The target, a nonstructural protein: MTPPTATQLAEEVKRLAAEYPDKQAACQYFESDTGEPCCIVGHALAKFGYTYADAAKRQWNTGVDVGELFHKGVIALGDGESYDLLDGLREVQSAQDDGLPWGEAVKALSE

The starting antibody Fv: VH: QITLKESGPTLVKPTQTLTLTCTFSGFLSPLLPPNISWIRQPPGKALEWLASIHRNDKKYYNPSLKSRLTVTKDTSKNQVVLTMTNMDPVDTATYYCARLRSSNFAYWGQGTLVTVSS VL: DIQMTQSPSSLSTSVGDRVTITCRASQDISYSLAWYQQKPGKAPKLLIYDAFALRSGVASRFSGSGSGTDFTFTISSLQPEDVATYFCQQNYNGLSTFGQGTKLEIK

Modelled complex:
Amino acid sequence: MTPPTATQLAEEVKRLAAEYPDKQAACQYFESDTGEPCCIVGHALAKFGYTYADAAKRQWNTGVDVGELFHKGVIALGDGESYDLLDGLREVQSAQDDGLPWGEAVKALSE
Amino acid sequence: QITLKESGPTLVKPTQTLTLTCTFSGFLSPLLPPNISWIRQPPGKALEWLASIHRNDKKYYNPSLKSRLTVTKDTSKNQVVLTMTNMDPVDTATYYCARLRSSNFAYWGQGTLVTVSS
Amino acid sequence: DIQMTQSPSSLSTSVGDRVTITCRASQDISYSLAWYQQKPGKAPKLLIYDAFALRSGVASRFSGSGSGTDFTFTISSLQPEDVATYFCQQNYNGLSTFGQGTKLEIK
Repeated sequence: MTPPTATQLAEEVKRLAAEYPDKQAACQYFESDTGEPCCIVGHALAKFGYTYADAAKRQWNTGVDVGELFHKGVIALGDGESYDLLDGLREVQSAQDDGLPWGEAVKALSE
Repeated sequence: QITLKESGPTLVKPTQTLTLTCTFSGFLSPLLPPNISWIRQPPGKALEWLASIHRNDKKYYNPSLKSRLTVTKDTSKNQVVLTMTNMDPVDTATYYCARLRSSNFAYWGQGTLVTVSS
Repeated sequence: DIQMTQSPSSLSTSVGDRVTITCRASQDISYSLAWYQQKPGKAPKLLIYDAFALRSGVASRFSGSGSGTDFTFTISSLQPEDVATYFCQQNYNGLSTFGQGTKLEIK
């Protein structure tokens, strides 16, 4: 599997926030009980082919932010991409974990 | 763009309490106010972090100074307030507020020099 | 409490030279290490975060590396405008610690 780039992931996160602006999800990437994606980044990773089994086997389903996902090879930087975009995605996670709905949390990409 | 400005007295006497205010603006959403830290620097010396307050009201203090520090926020005024008790001449420093984001400080106020002397 | 030990405390070298500054953390902080440049009378300027990530607008001669406890900051070819004091910083569990600084001068 080729890891999604930060741009690809950010585009899907924006799409999800636009489609489900009121959704709130302070949770892991995937629900361990059902295998369904849970947080906004988890849903985006699922679009690119990741599953709960992948996250559990590679030990990144909980306790791992977007920066660590990059270091684990789950997310990549494409040619010319700035690490600042991964940092923005990490801030979306922080806002979501603070209880903000997706439509508001996604604004952290621009900060 | 987020901007930050420190305000408060520039001269205090030993034993007095220092109160500094950080006023911030330029954030994109009322629901995403910045996490704010206070950092000081004595003239010619190293930076010393004092305290942080997060948007969810979680507070963190430098353990060596914790008994002297209080940080609070007033979201209606976009302000964070630092109080430091029992000031001493060794506390003479430039005091900065800075935005804490992803464990680092990309945005700083201009700083305010506080002199502690009789 | 995480202690940050920065070395050297001062360094004098020539334009065009490679500059290396190190920080050691008293415990594993993964990649959570930033490097700042500070000129007299100014607030610090963030150059590098997450140990290696160059902030947008920062010159490519600056770089950082390391993880865990040992971190390195490098200026590949020193320029006159790089005369400054450099600090490392970490923020484990919400508690920030700065290194004591490295004063960089030109011979």

The site is largely helical and rich in acidic residues. VH faces the target from Asp87 to Glu111, while VL covers Phe70, His71 and the stretch from Tyr83 to Arg90. Binder residues are marked VH or VL, and unmarked residues are the target's. Numbering is sequential along each chain, following no antibody scheme. Nothing here comes from an assay: all structures and effects on binding are computed.

## Round 1

What does VH S102Y/VL Y49A do to the starting design?

The pair is predicted to impair binding severely and is dropped. In CDR-H3, VH Tyr102 reaches Asp65 but gives up serine's side-chain hydrogen bonds to Asp87 and Glu91. In the framework, VL Ala49 loses tyrosine's contacts with Tyr83, Asp84 and Asp87. The binder also shifts on the target, and either edit could be responsible.

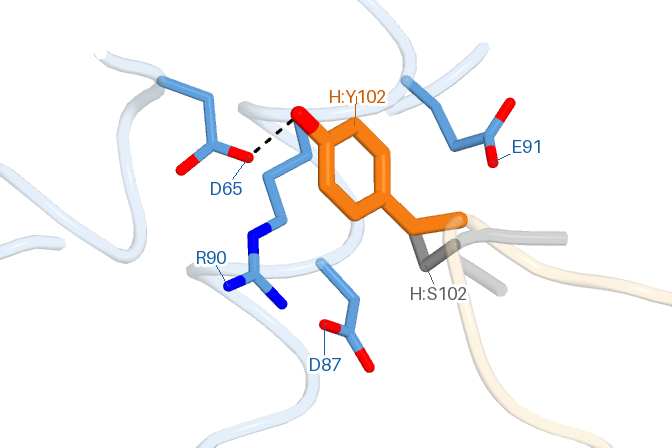
VH S102Y, with the old side chain gray, the new one orange, and target Asp65, Asp87, Arg90 and Glu91 blue. Throughout, dashed lines are the polar contacts of just the one model drawn; the discussion ignores those that don't recur across predictions.

## Round 2

How does VH L31T/VL Y49N compare with the start?

Predicted affinity is about the same, so the start remains the current lead. In CDR-H1, VH Thr31 trades contact with Leu100 for hydrogen bonds to Glu104 and Lys107. VL Asn49 leaves Tyr83 and Asp84 but hydrogen-bonds to Asp87, while VL Arg55 gains a salt bridge to Asp84. Gains and losses may cancel.

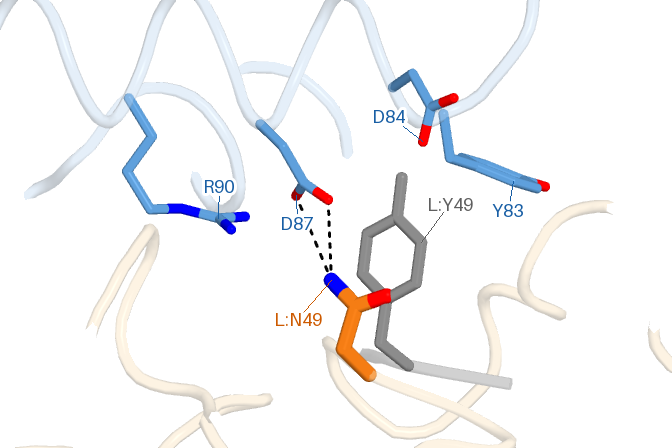
VL Y49N beside target Tyr83, Asp84, Asp87 and Arg90.

## Round 3

What follows from VH S103T, an added methyl group in CDR-H3?

The edit is expected to enhance affinity and is carried forward. Neither side chain has a steady target contact. Next door, VH Ser102 gains contact with Arg90 and loses its bond to Asp87. The loop may settle differently, but the contacts do not clearly explain the gain.

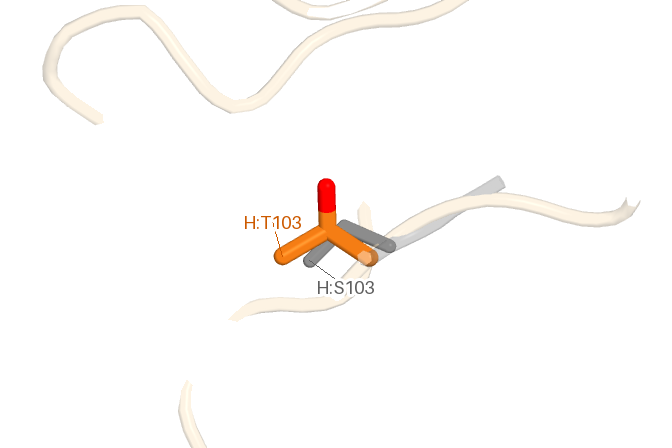
VH S103T, with no target residue near enough to draw.

## Round 4

How does VH L32P in CDR-H1 fare?

The modelled interaction is essentially unchanged, and the edit is not kept. Leucine lies against Leu100, Lys107 and Ala108, whereas the compact proline reaches only Lys107. VH Ser29 also loses its bond to Glu104, though a new salt bridge from VH Arg55 to Glu91 may compensate.

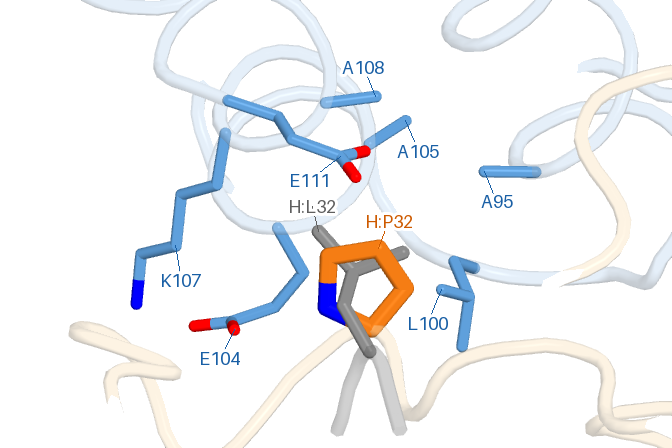
VH L32P near target Leu100, Lys107 and Ala108.

## Round 5

What is the effect of VH S102N/VL A53I?

The pair is predicted to destabilize the complex greatly and is discarded. VH Asn102 hydrogen-bonds to Asp87 in place of Arg90 and Glu91. In CDR-L2, VL Ile53 touches Tyr83 as alanine does. The lost Glu91 bonds are a plausible cause, although this round cannot separate the edits.

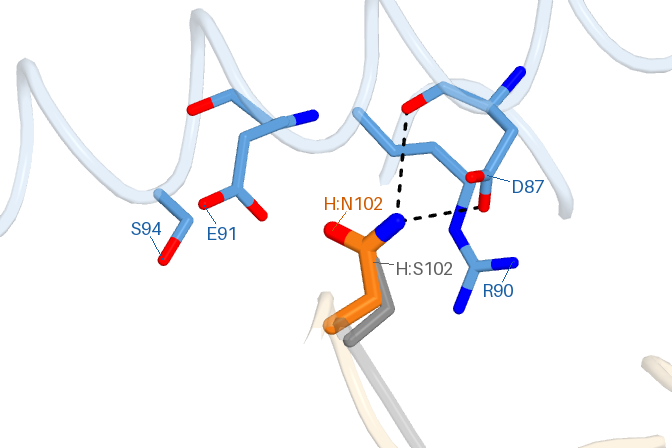
VH S102N among target Asp87, Arg90 and Glu91.

## Round 6

What happens with VH S29G/R101E?

These edits are expected to reduce affinity, so the current lead stands. In CDR-H3, VH Arg101 forms a salt bridge with Asp87, and glutamate puts a negative charge beside that same acid. In CDR-H1, VH Gly29 lacks the hydroxyl that bonds to Glu104. Repulsion probably matters, but both edits may contribute.

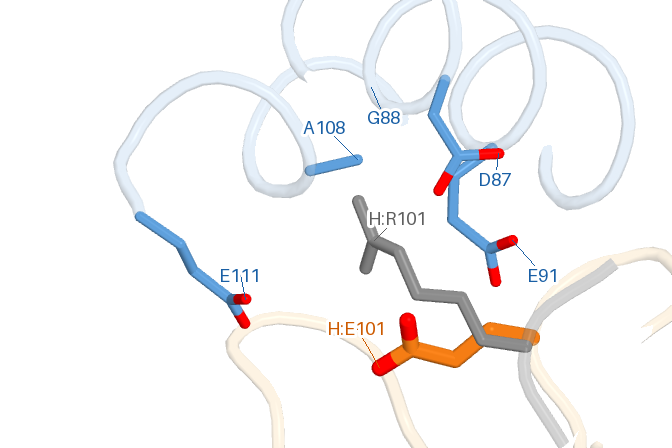
VH R101E with target Asp87, Glu91 and Glu111.

## Round 7

How does VL Y49Q fare on its own?

The modelled interaction gets weaker, and tyrosine stays. Glutamine still touches Tyr83 but hydrogen-bonds to Asp87 instead of Asp84, and VL Ser56 loses Asp84 too. Leaving that acid without these partners may be the cost. This would fit round 2, where VL Arg55 picks up Asp84 and asparagine is tolerated.

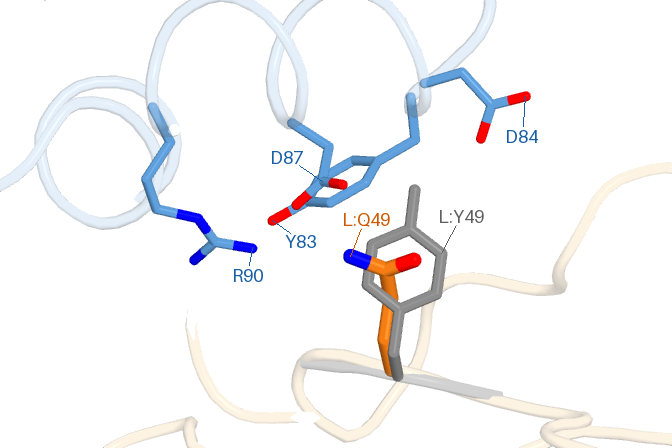
VL Y49Q beside target Tyr83, Asp84 and Asp87.

## Round 8

What does VH R55G/S102T do?

The pair is predicted to improve binding and becomes the current lead. Glycine removes a CDR-H2 salt bridge to Asp98. VH Thr102 keeps both backbone and side-chain hydrogen bonds to Glu91 and still rests against Arg90, while VH Ile2 and VH Tyr107 gain contact with Glu111. Branched threonine may steady the loop while preserving the hydroxyl, but neither edit can be credited alone.

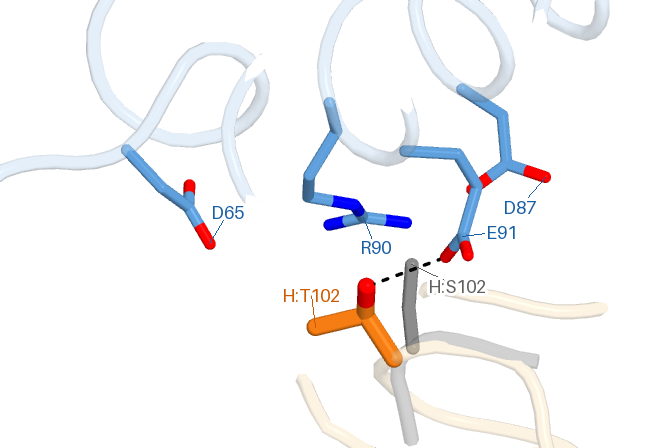
VH S102T among target Asp87, Arg90 and Glu91.

## Round 9

Where does VH L28Y/T102Q stand against the current lead?

Predicted binding is comparable, and neither edit is retained. In CDR-H1, the larger VH Tyr28 leaves Ser110, reaches Ala95 and hydrogen-bonds to Glu91. VH Gln102 loses the backbone bond to Glu91 but keeps one through its side chain, which may be why it is tolerated in this pairing.

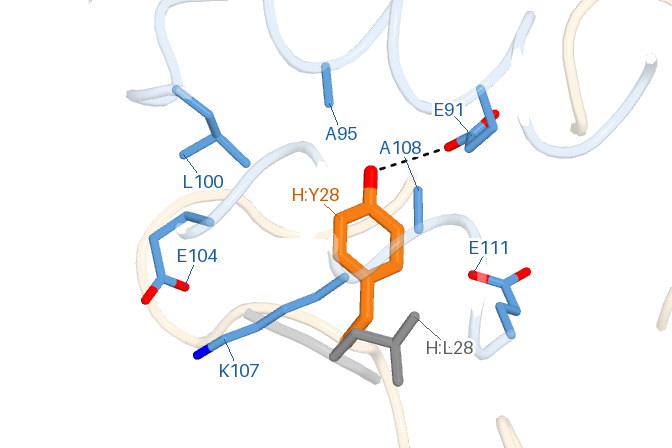
VH L28Y near target Glu91, Ala95, Lys107 and Glu111.

## Round 10

What comes of VH A106K in CDR-H3?

Expected affinity hardly moves, so alanine stays. It has no steady target contact, and lysine only grazes Glu111. An opposite charge nearby probably adds little unless it forms a lasting salt bridge.

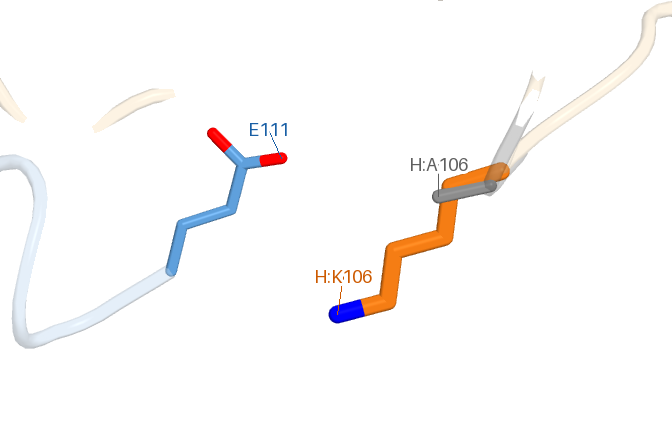
VH A106K with target Glu111.

## Round 11

How does VH T102N affect the complex?

The edit is predicted to destabilize it sharply and is rejected. Asparagine preserves the Arg90 contact and the backbone bond to Glu91, but its side chain bonds to Asp87 instead of Glu91. As in round 5, this suggests that the choice of hydrogen-bond partner matters more than polarity alone.

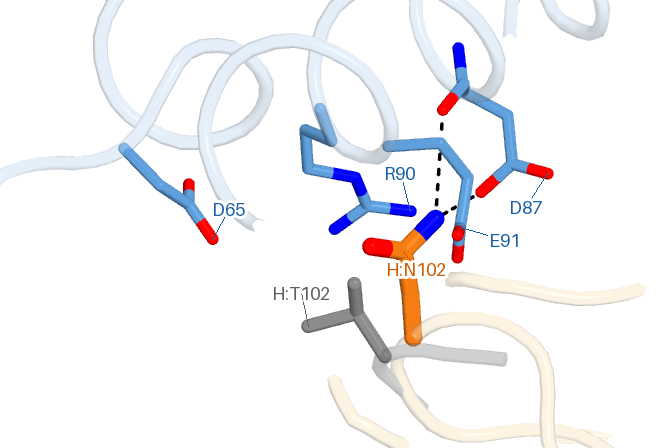
VH T102N among target Asp87, Arg90 and Glu91.

## Round 12

What happens when VH L28I swaps leucine for its isomer?

The modelled interaction holds about level, and the current lead is unchanged. Isoleucine, branching nearer the backbone, keeps contact with Lys107 and Ser110 but loses Ala108 and Glu111. This position seems not to need an exact fit.

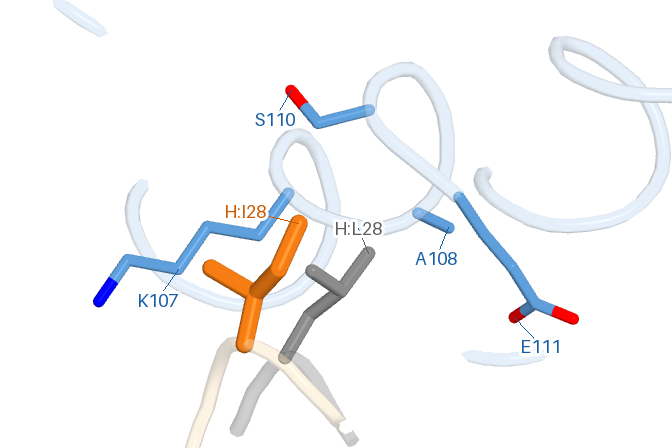
VH L28I beside target Lys107, Ala108, Ser110 and Glu111.

## Round 13

What is the result of VH N104H in CDR-H3?

The edit is predicted to stabilize the complex and joins the current lead. Asparagine has no steady target contact, while histidine brushes Asp87 and Arg90. Its ring may fill space at the rim, but such light contacts leave the gain largely unexplained.

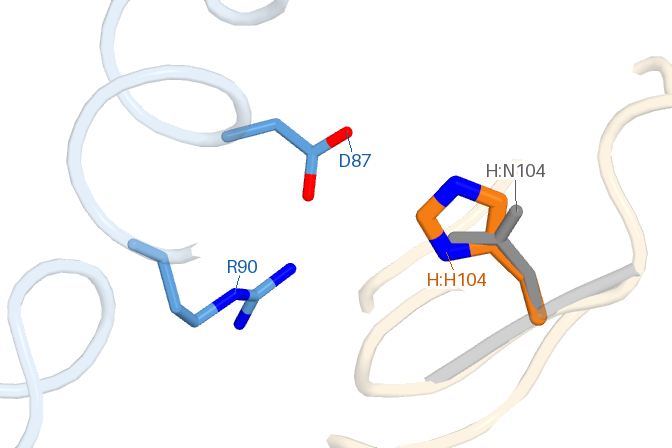
VH N104H near target Asp87 and Arg90.

## Round 14

How does VH T102Y fare?

It is expected to reduce affinity, so threonine stays. Tyrosine still lies against Arg90 and, as in round 1, reaches Asp65, but both hydrogen bonds to Glu91 disappear. The new partner apparently does not make up for the old one.

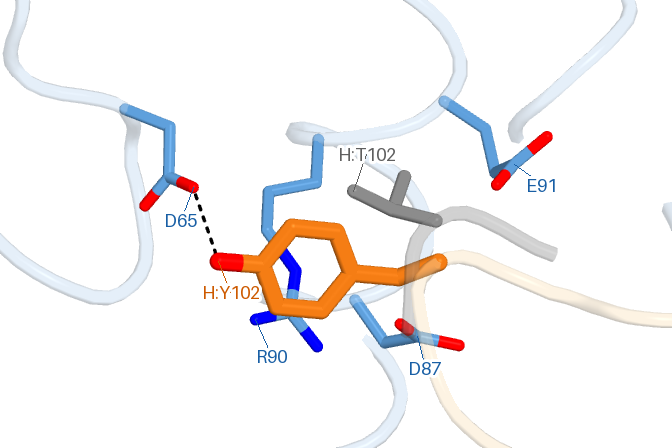
VH T102Y with target Asp65, Arg90 and Glu91.

## Round 15

What does VL F52D in CDR-L2 do?

Predicted binding is much the same, and the edit is left out. Phenylalanine sits against the aromatic patch of Phe70, His71 and Tyr83, whereas aspartate only skims His71. New contacts between VL Tyr31 and Glu68 may offset the loss.

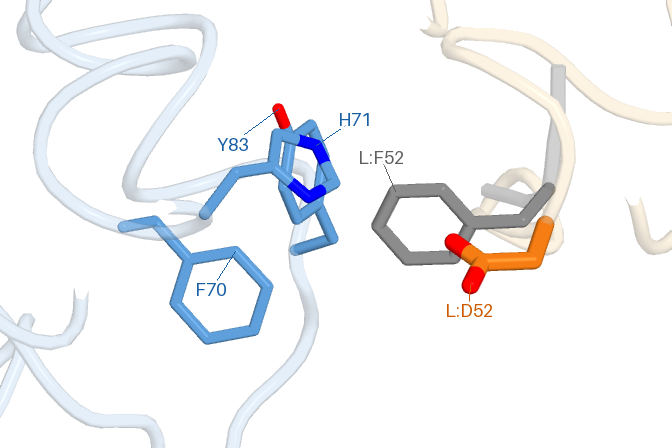
VL F52D beside target Phe70, His71 and Tyr83.

## Round 16

What follows from VH S29H/VL Y31V?

The modelled interaction gets weaker, and the pair is set aside. VH His29 leans on Lys107 instead of hydrogen-bonding to Glu104. In CDR-L1, the shorter VL Val31 scarcely reaches His71, which tyrosine rests against. Either loss could account for the result.

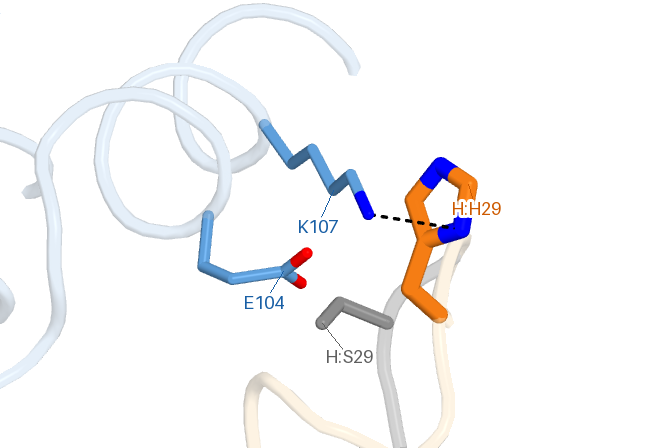
VH S29H near target Glu104 and Lys107.

## The design and its site

The best design carries VH R55G/S102T/S103T/N104H with VL unchanged, and together these edits are predicted to improve binding greatly over the start.

Its sequence: VH: QITLKESGPTLVKPTQTLTLTCTFSGFLSPLLPPNISWIRQPPGKALEWLASIHGNDKKYYNPSLKSRLTVTKDTSKNQVVLTMTNMDPVDTATYYCARLRTTHFAYWGQGTLVTVSS VL: DIQMTQSPSSLSTSVGDRVTITCRASQDISYSLAWYQQKPGKAPKLLIYDAFALRSGVASRFSGSGSGTDFTFTISSLQPEDVATYFCQQNYNGLSTFGQGTKLEIK

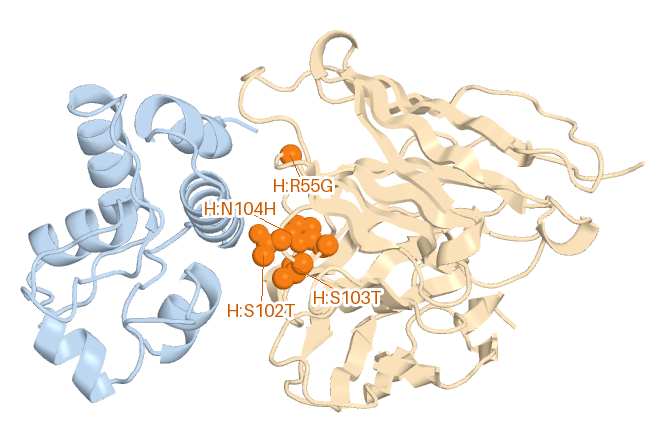
The whole final complex, with the target pale blue, the binder pale orange and side chains that differ from the start as orange spheres.

The predictions favor a CDR-H3 that complements the target's acids, with VH Arg99 and VH Arg101 sharing salt bridges to Asp87, Glu91 and Glu111. At VH 102 they favor a side chain that hydrogen-bonds to Glu91, as threonine does in the best design. Threonine at VH 103 and histidine at VH 104 help despite little direct contact.

On the other chain, the favored arrangement has VL Tyr49 lying on Tyr83 and bonding to Asp84 alongside VL Ser56, while VL Asp50 pairs with Arg90. VH 28, VH 32 and VL 52 supply nonpolar contacts but appear tolerant of the replacements tried.

The predictions disfavor asparagine or tyrosine at VH 102 and glutamine at VL 49. On the less certain evidence of paired edits, they also argue against an acid at VH 101, losing the VH Ser29 hydroxyl, or trimming VL Tyr31 or VL Tyr49 to a small nonpolar side chain.